Engineer: The target is an extracellular membrane CFEM domain-containing protein from Blastomyces.

Target sequence: MKVVPVALLALIGVTAGKESKKTPPDGVAGWDECAATLKCTSDWECQQTWSCWSLALYHDTDYCACGYTLNPTQCWCWTPNGHN

Starting minibinder: GPVMSEEERRDVIRMISRMSEDELRRMLRQVQIFIRDRRAEMANQEAAAPAAPPNGPGPAGADAAAEAALLRRAIEEREEIKEIIRRRLEELQ

Folding the sequences together gives this model.
Amino acid sequence: MKVVPVALLALIGVTAGKESKKTPPDGVAGWDECAATLKCTSDWECQQTWSCWSLALYHDTDYCACGYTLNPTQCWCWTPNGHN
Amino acid sequence: GPVMSEEERRDVIRMISRMSEDELRRMLRQVQIFIRDRRAEMANQEAAAPAAPPNGPGPAGADAAAEAALLRRAIEEREEIKEIIRRRLEELQ
């Protein structure tokens, strides 16, 4: 069992105002919004949508989440051609 | 909703028609992984669930039923996409 340091989790949360279970290494992907018509309340909701799954890096929905600082009810995911 | 709209379904069929054989086989594998993982999630939820009360589920039980229904729909749509991919792969032969 691996334990992620609290400082690393806090740094990720502070820098982007968004968090996902997995984060790609720098330069591998950007991120984009997905499931544009859904006002999400949980990461799990985003992770079941076709839109998020289809865009997600490796089709792995652990790279998807609900909410970022500027839009807290918008699904998003790390994607190979992401703009952000 | 949380799964595919009719517009999304039409878009995925168009996307599949443009994909190469290699891309289709990779997508097929990922669809199969999604199905496997979500079926495991449903099985775990069923094994952990208490017996339904005589008067039906309370508010927490209704939320769990809604989540199970969403998982079933997500799986069913991926089963359909899996079949579309298989048919397209046959066409490319």
């Amino acid at each position: 069992m691996k334990v992620v340091p609290v400082a690393l989790l806090a740094l990720i949360g502070v820098t982007a105002g968004k968090e996902s279970k997995k984060t790609p290494p720098d330069g591998v992907a950007g991120w984009d919004e997905c499931a544009a018509t859904l006002k999400c309340t949980s990461d799990w909701e985003c992770q079941q949508t076709w839109s998020c799954w289809s865009l997600a890096l490796y089709h792995d929905t652990d790279y998807c989440a609900c909410g970022y600082t500027l839009n807290p009810t918008q699904c998003w995911c790390w994607t190979p051609n992401g703009h952000n | 909703g949380p799964v595919m709209s009719e517009e999304e379904r039409r878009d995925v069929i168009r996307m599949i028609s443009r994909m190469s054989e290699d891309e289709l086989r990779r997508m097929l594998r990922q669809v199969q992984i999604f199905i496997r993982d979500r079926r495991a999630e449903m099985a775990n939820q069923e094994a952990a669930a208490p017996a339904a009360p005589p008067n039906g589920p309370g508010p927490a039980g209704a939320d769990a039923a809604a989540e199970a229904a969403l998982l079933r729909r997500a799986i069913e749509e991926r089963e359909e996409i899996k079949e579309i991919i298989r048919r397209r792969l046959e066409e490319l032969q």

Analyst: Every structure and binding outcome here is computed, and none is measured.

Engineer: What does E67F, in the binder's third helix, do?

Analyst: The modelled interaction gets much weaker. The glutamate lies against target W44, whereas with phenylalanine the binder has no reliable placement on the target. An aromatic ring might seem a natural neighbour for tryptophan, but without a dependable structure the cause stays unclear. The starting design remains the template.

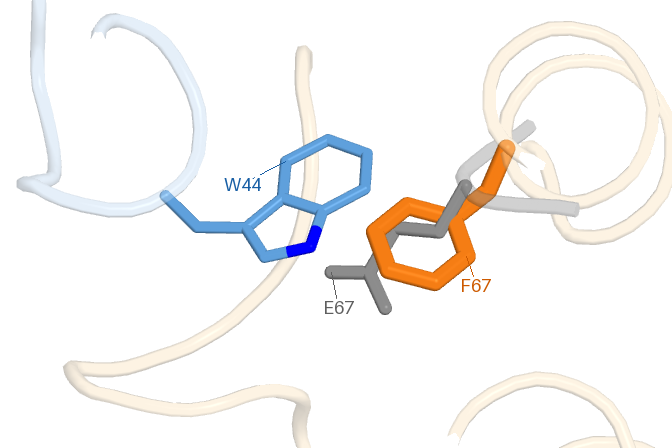
E67F beside target W44, with the old side chain in gray, the new one in orange and the target in blue. Each close-up shows one of several predicted models, with close polar atoms joined by dashes; only those that persist from model to model count as bonds in the text.

Engineer: How about R38K, in the second helix?

Analyst: It scores far below the template. The arginine hydrogen bonds to target Q48, T61 and the backbone of Q47, and the lysine variant cannot be placed with confidence. Since the positive charge is preserved, arginine's reach and its broad, hydrogen-donating guanidinium group are probably what matter.

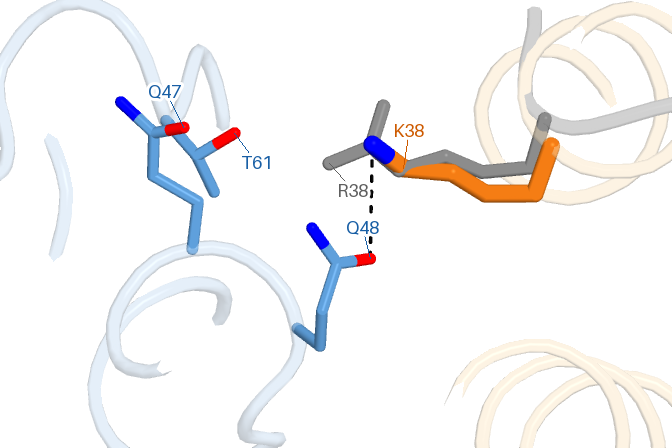
R38K with target Q47, Q48 and T61.

Engineer: And M27L, earlier in that helix?

Analyst: It is predicted to stabilize the complex, and it joins the template. Methionine touches target W50 and W53, while leucine keeps only W53. The contacts alone don't explain the gain, though leucine is less flexible and may settle against a ring at a lower cost.

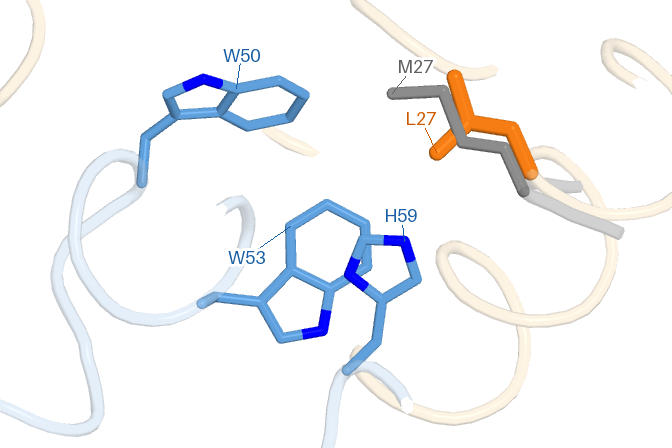
M27L with target W50, W53 and H59.

Engineer: What happens with F34Q, also in the second helix?

Analyst: The modelled interaction becomes far weaker. Phenylalanine rests against target W53, and with glutamine no trustworthy arrangement of the complex emerges. This template seems to depend on that aromatic contact, so it keeps F34.

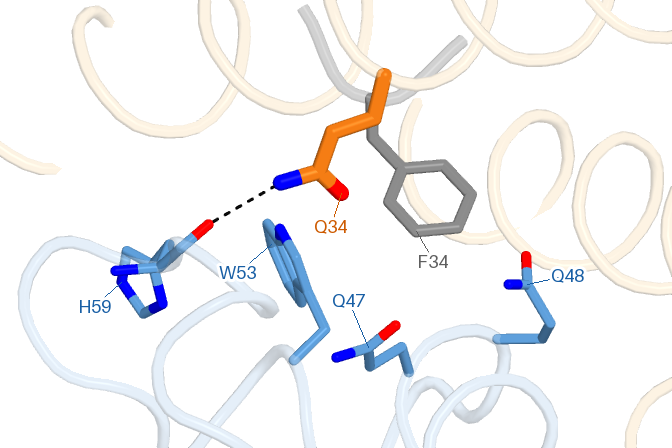
F34Q with target Q47, Q48, W53 and H59.

Engineer: What about M15K, in the first helix?

Analyst: This variant scores above the template and replaces it. Neither methionine nor lysine touches the target consistently, and binder E41 loses its packing against target W44 while keeping its hydrogen bond. Nothing in those contacts accounts for the improvement.

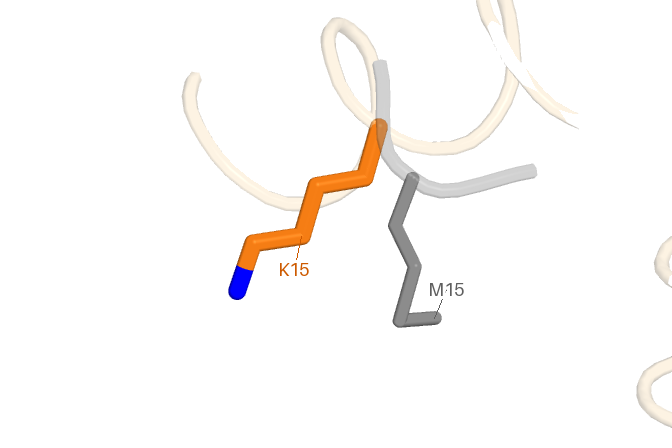
M15K, with no target residue near enough to be drawn.

Engineer: Suppose E41M in the second helix comes with L70I and R78F in the third?

Analyst: The modelled interaction gets stronger, and all three are carried forward. Binder R78 hydrogen bonds to the target backbone at Q48 and T49 and leans on W50; F78 instead nestles against target T49, W50 and W53, plausibly a good setting for an aromatic ring. Binder M41 gives up the glutamate's hydrogen bond to target W44 and finds no steady partner. Binder I70 touches target W44, E45 and Q48, just as leucine does.

The surroundings shift too. Binder L27 regains target W50, binder F34 reaches target Q48, and binder E77 hydrogen bonds to the target's W50 backbone. Meanwhile binder M4 leaves W50, and binder R38 loses its bonds to target T61 and the Q47 backbone. No single substitution can take the credit.

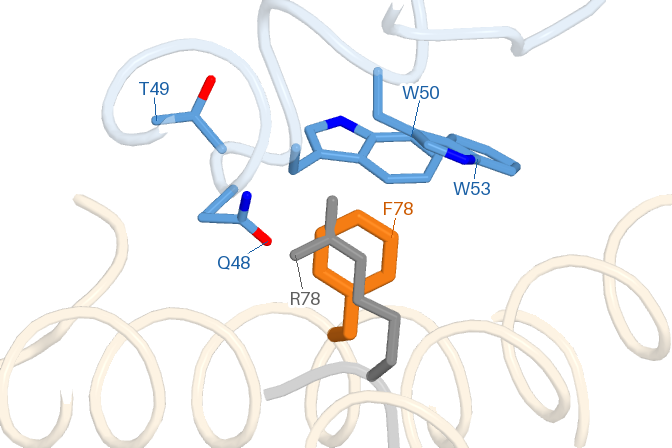
R78F with target Q48, T49, W50 and W53.

Engineer: What does F34Q do when paired with A66R, in the third helix?

Analyst: The pair is predicted to stabilize the complex, and both enter the template. Alanine has no steady contact, but binder R66 forms a salt bridge with target E45 and a hydrogen bond to the backbone of target K39. Binder Q34 stays against target W53 and lets go of Q48. Binder R38 now bonds to the target backbone at Q47 and Q48, lying along the Q48 side chain instead of bonding to it. Binder L27 and V31 lose target W50 and W53, respectively.

F34Q alone is very costly in the earlier template, so context matters. The new arginine may compensate, or binder F78 may now supply the aromatic contact with target W53, but this variant cannot separate those explanations.

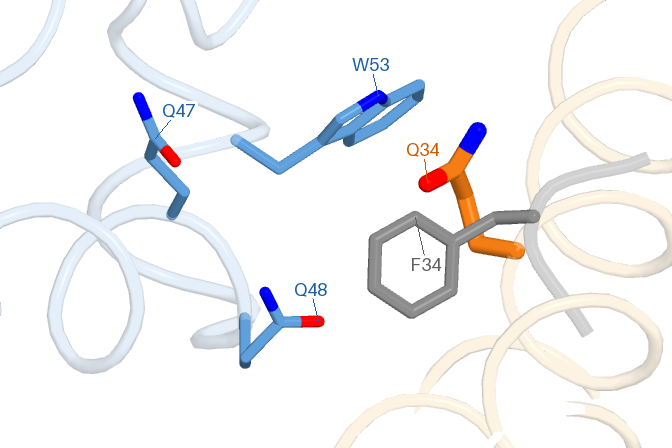
F34Q with target Q47, Q48 and W53.

Engineer: How do L27F and R38Q fare together in the second helix?

Analyst: They score below the template and are dropped. Binder F27 spreads over target W50, W53 and H59, where leucine meets only W53, and binder V31 regains W53. Binder Q38 bonds to the side chain and backbone of target Q48 but lacks arginine's bond to the Q47 backbone. Losing the arginine may outweigh the added packing, although neither substitution is isolated.

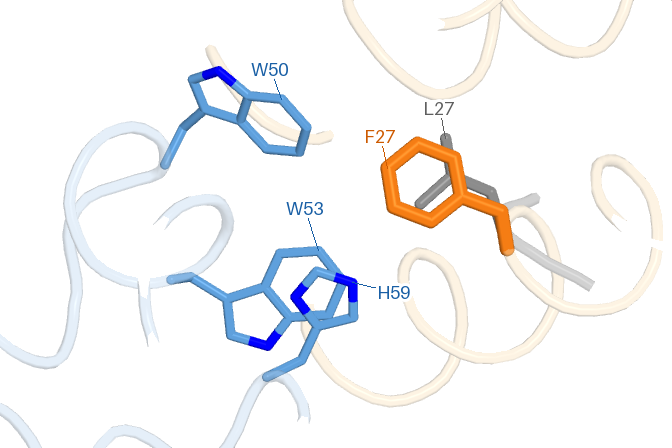
L27F with target W50, W53 and H59.

Engineer: And E8P, near the start of the first helix?

Analyst: The modelled interaction is about the same, so the template stands. Glutamate only grazes target W50 and S51, and proline makes no lasting contact. Binder E77 also loses its packing and backbone bond with target W50, which suggests those contacts are dispensable. Proline is often tolerated near the beginning of a helix.

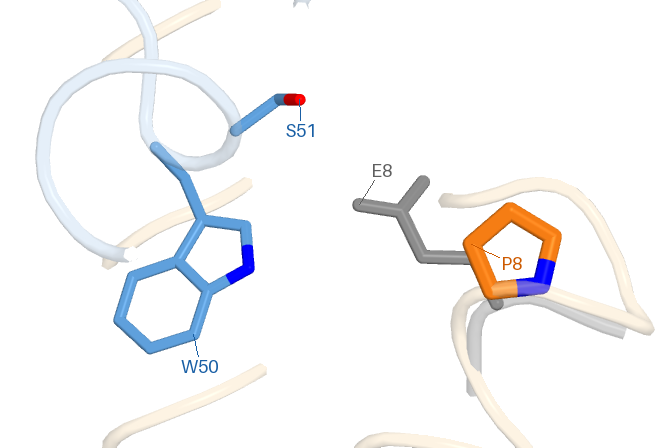
E8P with target W50 and S51.

Engineer: What about R38T by itself?

Analyst: It is predicted to destabilize the complex severely. Arginine lies along target Q48 and bonds to the backbone there and at Q47, while threonine has no consistent contact. It is probably too short to span the gap, and its branched shape is also less suited to a helix.

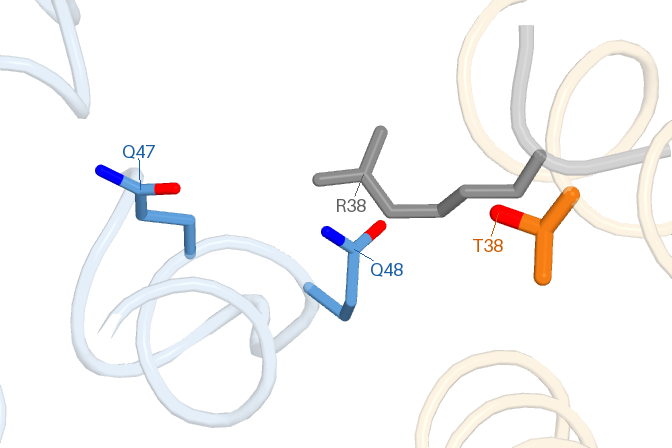
R38T with target Q47 and Q48.

Engineer: What comes of M41W, in the second helix?

Analyst: It scores level with the template, which keeps methionine. In this template M41 touches target Q48, and tryptophan meets target W44 instead. The position appears to have room for a large ring, but exchanging partners brings no clear benefit.

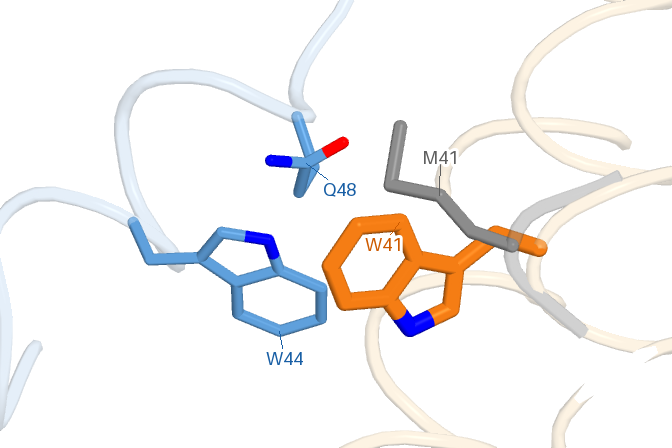
M41W with target W44 and Q48.

Engineer: And a tryptophan earlier in that helix, Q34W?

Analyst: The modelled interaction gets weaker. Tryptophan keeps glutamine's contact with target W53 and adds Q48. However, binder R38 loses its packing against Q48 and its bonds to the target backbone at Q47 and Q48, bonding to the Q48 side chain instead. The bulky ring seems to gain its contact at the arginine's expense, and Q34 stays.

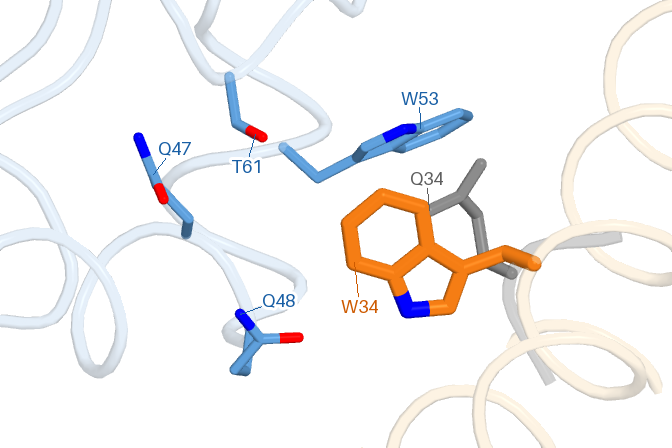
Q34W with target Q47, Q48, W53 and T61.

Engineer: Back in the third helix, how does E67Q compare?

Analyst: Predicted stability is essentially unchanged, and the substitution is not adopted. Glutamine sits against target W44 as glutamate does, so that contact apparently does not need a negative charge.

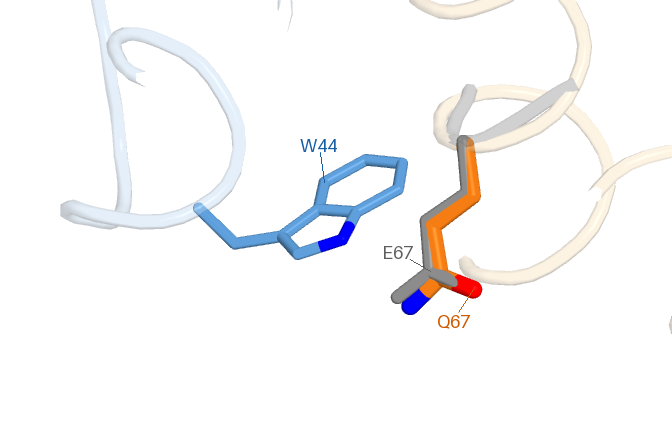
E67Q with target W44.

Engineer: What does Q30M do in the second helix?

Analyst: It scores about even with the template. Glutamine touches target W53, and methionine touches both W53 and H59. A flexible, nonpolar side chain can fit against such rings, but the extra contact seems to add little, and Q30 remains.

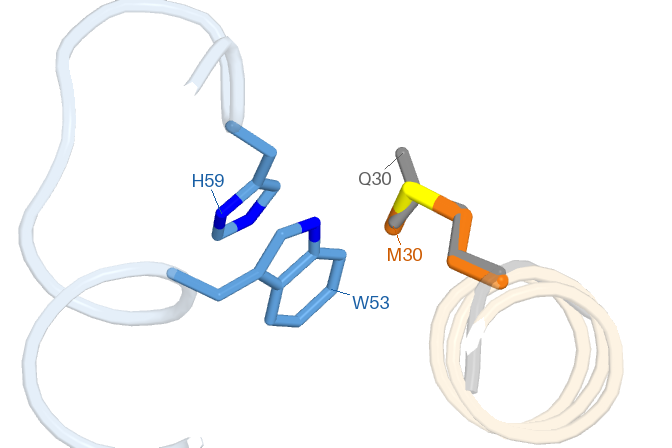
Q30M with target W53 and H59.

Engineer: How about E67Y?

Analyst: The modelled interaction holds steady, leaving the template as it is. Tyrosine, like glutamate, rests on target W44. The heavy cost of E67F in the starting design therefore cannot be read as a general ban on rings here. Either tyrosine's hydroxyl or the changed template could explain the difference.

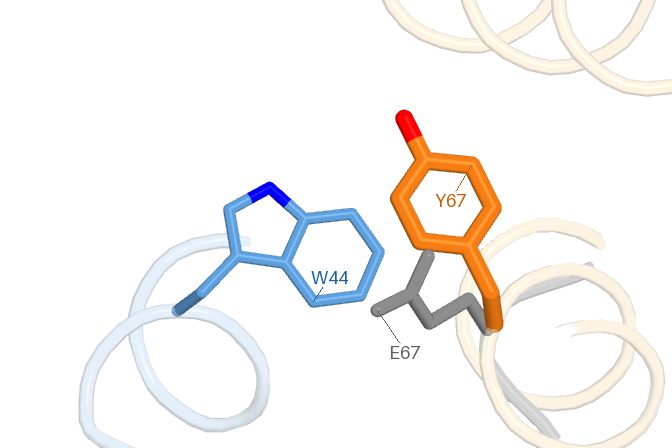
E67Y with target W44.

Engineer: And I70F with E77V, both in the third helix?

Analyst: The variant scores much like the template, and neither substitution is kept. Binder F70 retains isoleucine's contacts with target W44, E45 and Q48 and adds L38. Binder V77 still touches target W50, but its side chain cannot make glutamate's bond to the backbone. Binder R66 also loses its bond to the target's K39 backbone. Gains and losses may cancel, or each may be minor.

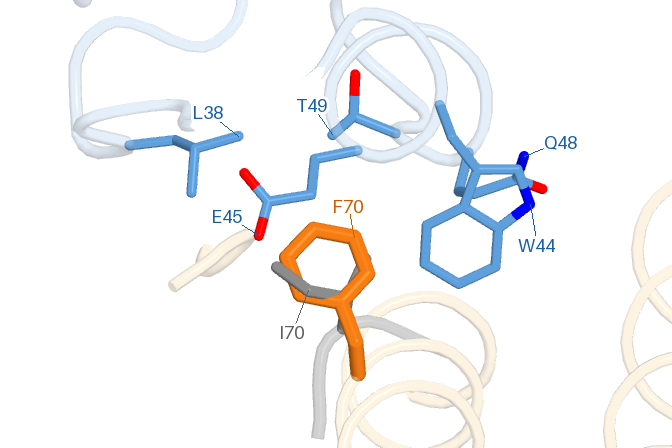
I70F with target L38, W44, E45, Q48 and T49.

Engineer: What happens when Q34K accompanies R38N?

Analyst: The complex is predicted to be greatly destabilized. Binder K34 maintains the contact with target W53, but binder N38 only brushes target Q48, and arginine's backbone bonds are gone. Binder L71 loses Q48 as well. Given R38T, the shortened side chain at binder position 38 is the likelier cause, though the lysine may contribute.

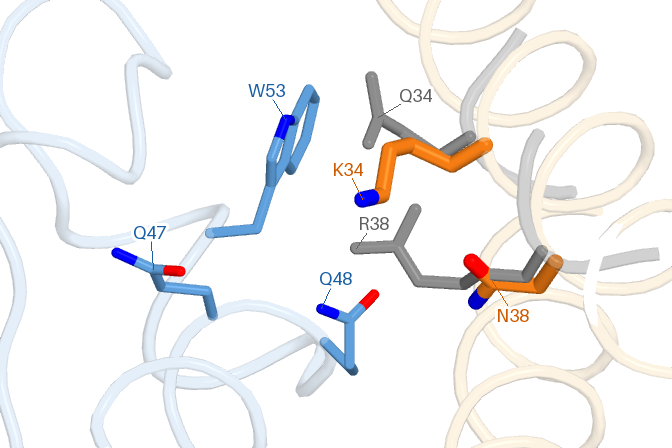
R38N and Q34K with target Q47, Q48 and W53.

Engineer: What about R38K combined with I70F and L71F in the third helix?

Analyst: That combination scores far below the template. Binder K38 lies along target Q48 and bonds to its side chain and backbone, but misses the Q47 backbone. Binder F70 again adds target L38, and binder F71 keeps leucine's contacts with target W44 and Q48. Elsewhere, binder L27 gains target W50 and binder R66 loses its bond to target K39. The interface still looks well packed. Since R38K is very costly alone in the starting design, it is the leading suspect, but the adjacent rings cannot be cleared.

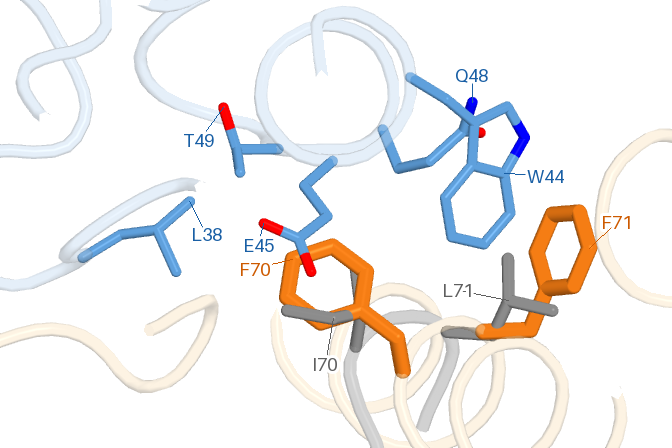
I70F and L71F with target L38, W44, E45, Q48 and T49.

Engineer: And F78Q, in the third helix?

Analyst: The modelled interaction gets much weaker. Phenylalanine fits against target T49, W50 and W53, and with glutamine the binder's position becomes uncertain. This substitution stands alone, so it supports a major role for F78 in this template. A smaller, polar amide probably cannot cover the tryptophans as the ring does.

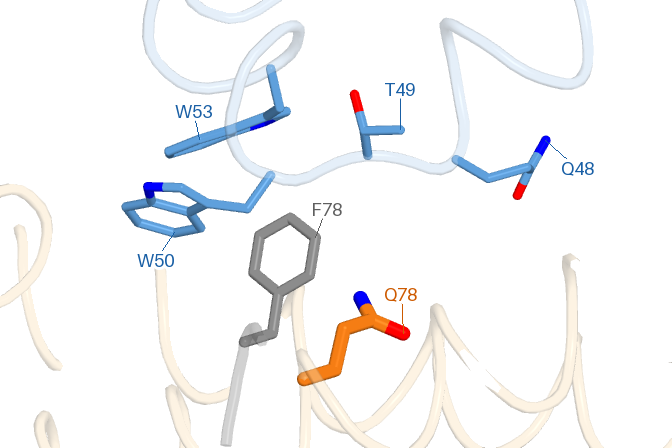
F78Q with target Q48, T49, W50 and W53.

Engineer: Which design comes out best overall?

Analyst: It is the template carrying M15K, M27L, F34Q, E41M, A66R, L70I and R78F. It scores far above the starting design, and its interface is predicted with confidence.

Final sequence: GPVMSEEERRDVIRKISRMSEDELRRLLRQVQIQIRDRRAMMANQEAAAPAAPPNGPGPAGADAAREAAILRRAIEEFEEIKEIIRRRLEELQ

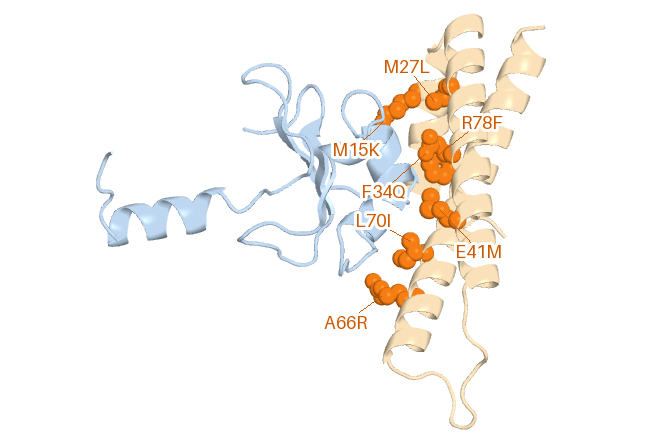
The whole final complex, with the target in pale blue, the binder in pale orange and the side chains that differ from the start as orange spheres.

Engineer: So what does this target want from a binder?

Analyst: The predictions favor covering the target's tryptophans while long polar side chains reach its backbone. The clearest preferences are arginine at binder position 38, bonding to the backbone of target Q47 and Q48, and phenylalanine at binder position 78, against target T49, W50 and W53. Binder R66 adds a charged link to target E45 and a bond to the K39 backbone, though its benefit is seen only as part of a pair.

Around these, binder L27, Q30 and Q34 line target W53, with leucine preferred to methionine at 27. Binder E67, I70 and L71 cover target W44, binder M41 and A74 adjoin target Q48, and binder E77 and I81 meet target W50. Binder positions 30, 41 and 67 accept the alternatives tried in the final template without a clear gain.

The predictions argue against replacing binder R38, even with lysine, against glutamine at 78, and against tryptophan at 34, where it appears to disturb the arginine. They give no reliable reward for extra aromatic contact, and as F34Q shows, they favor judging each substitution together with the residues around it.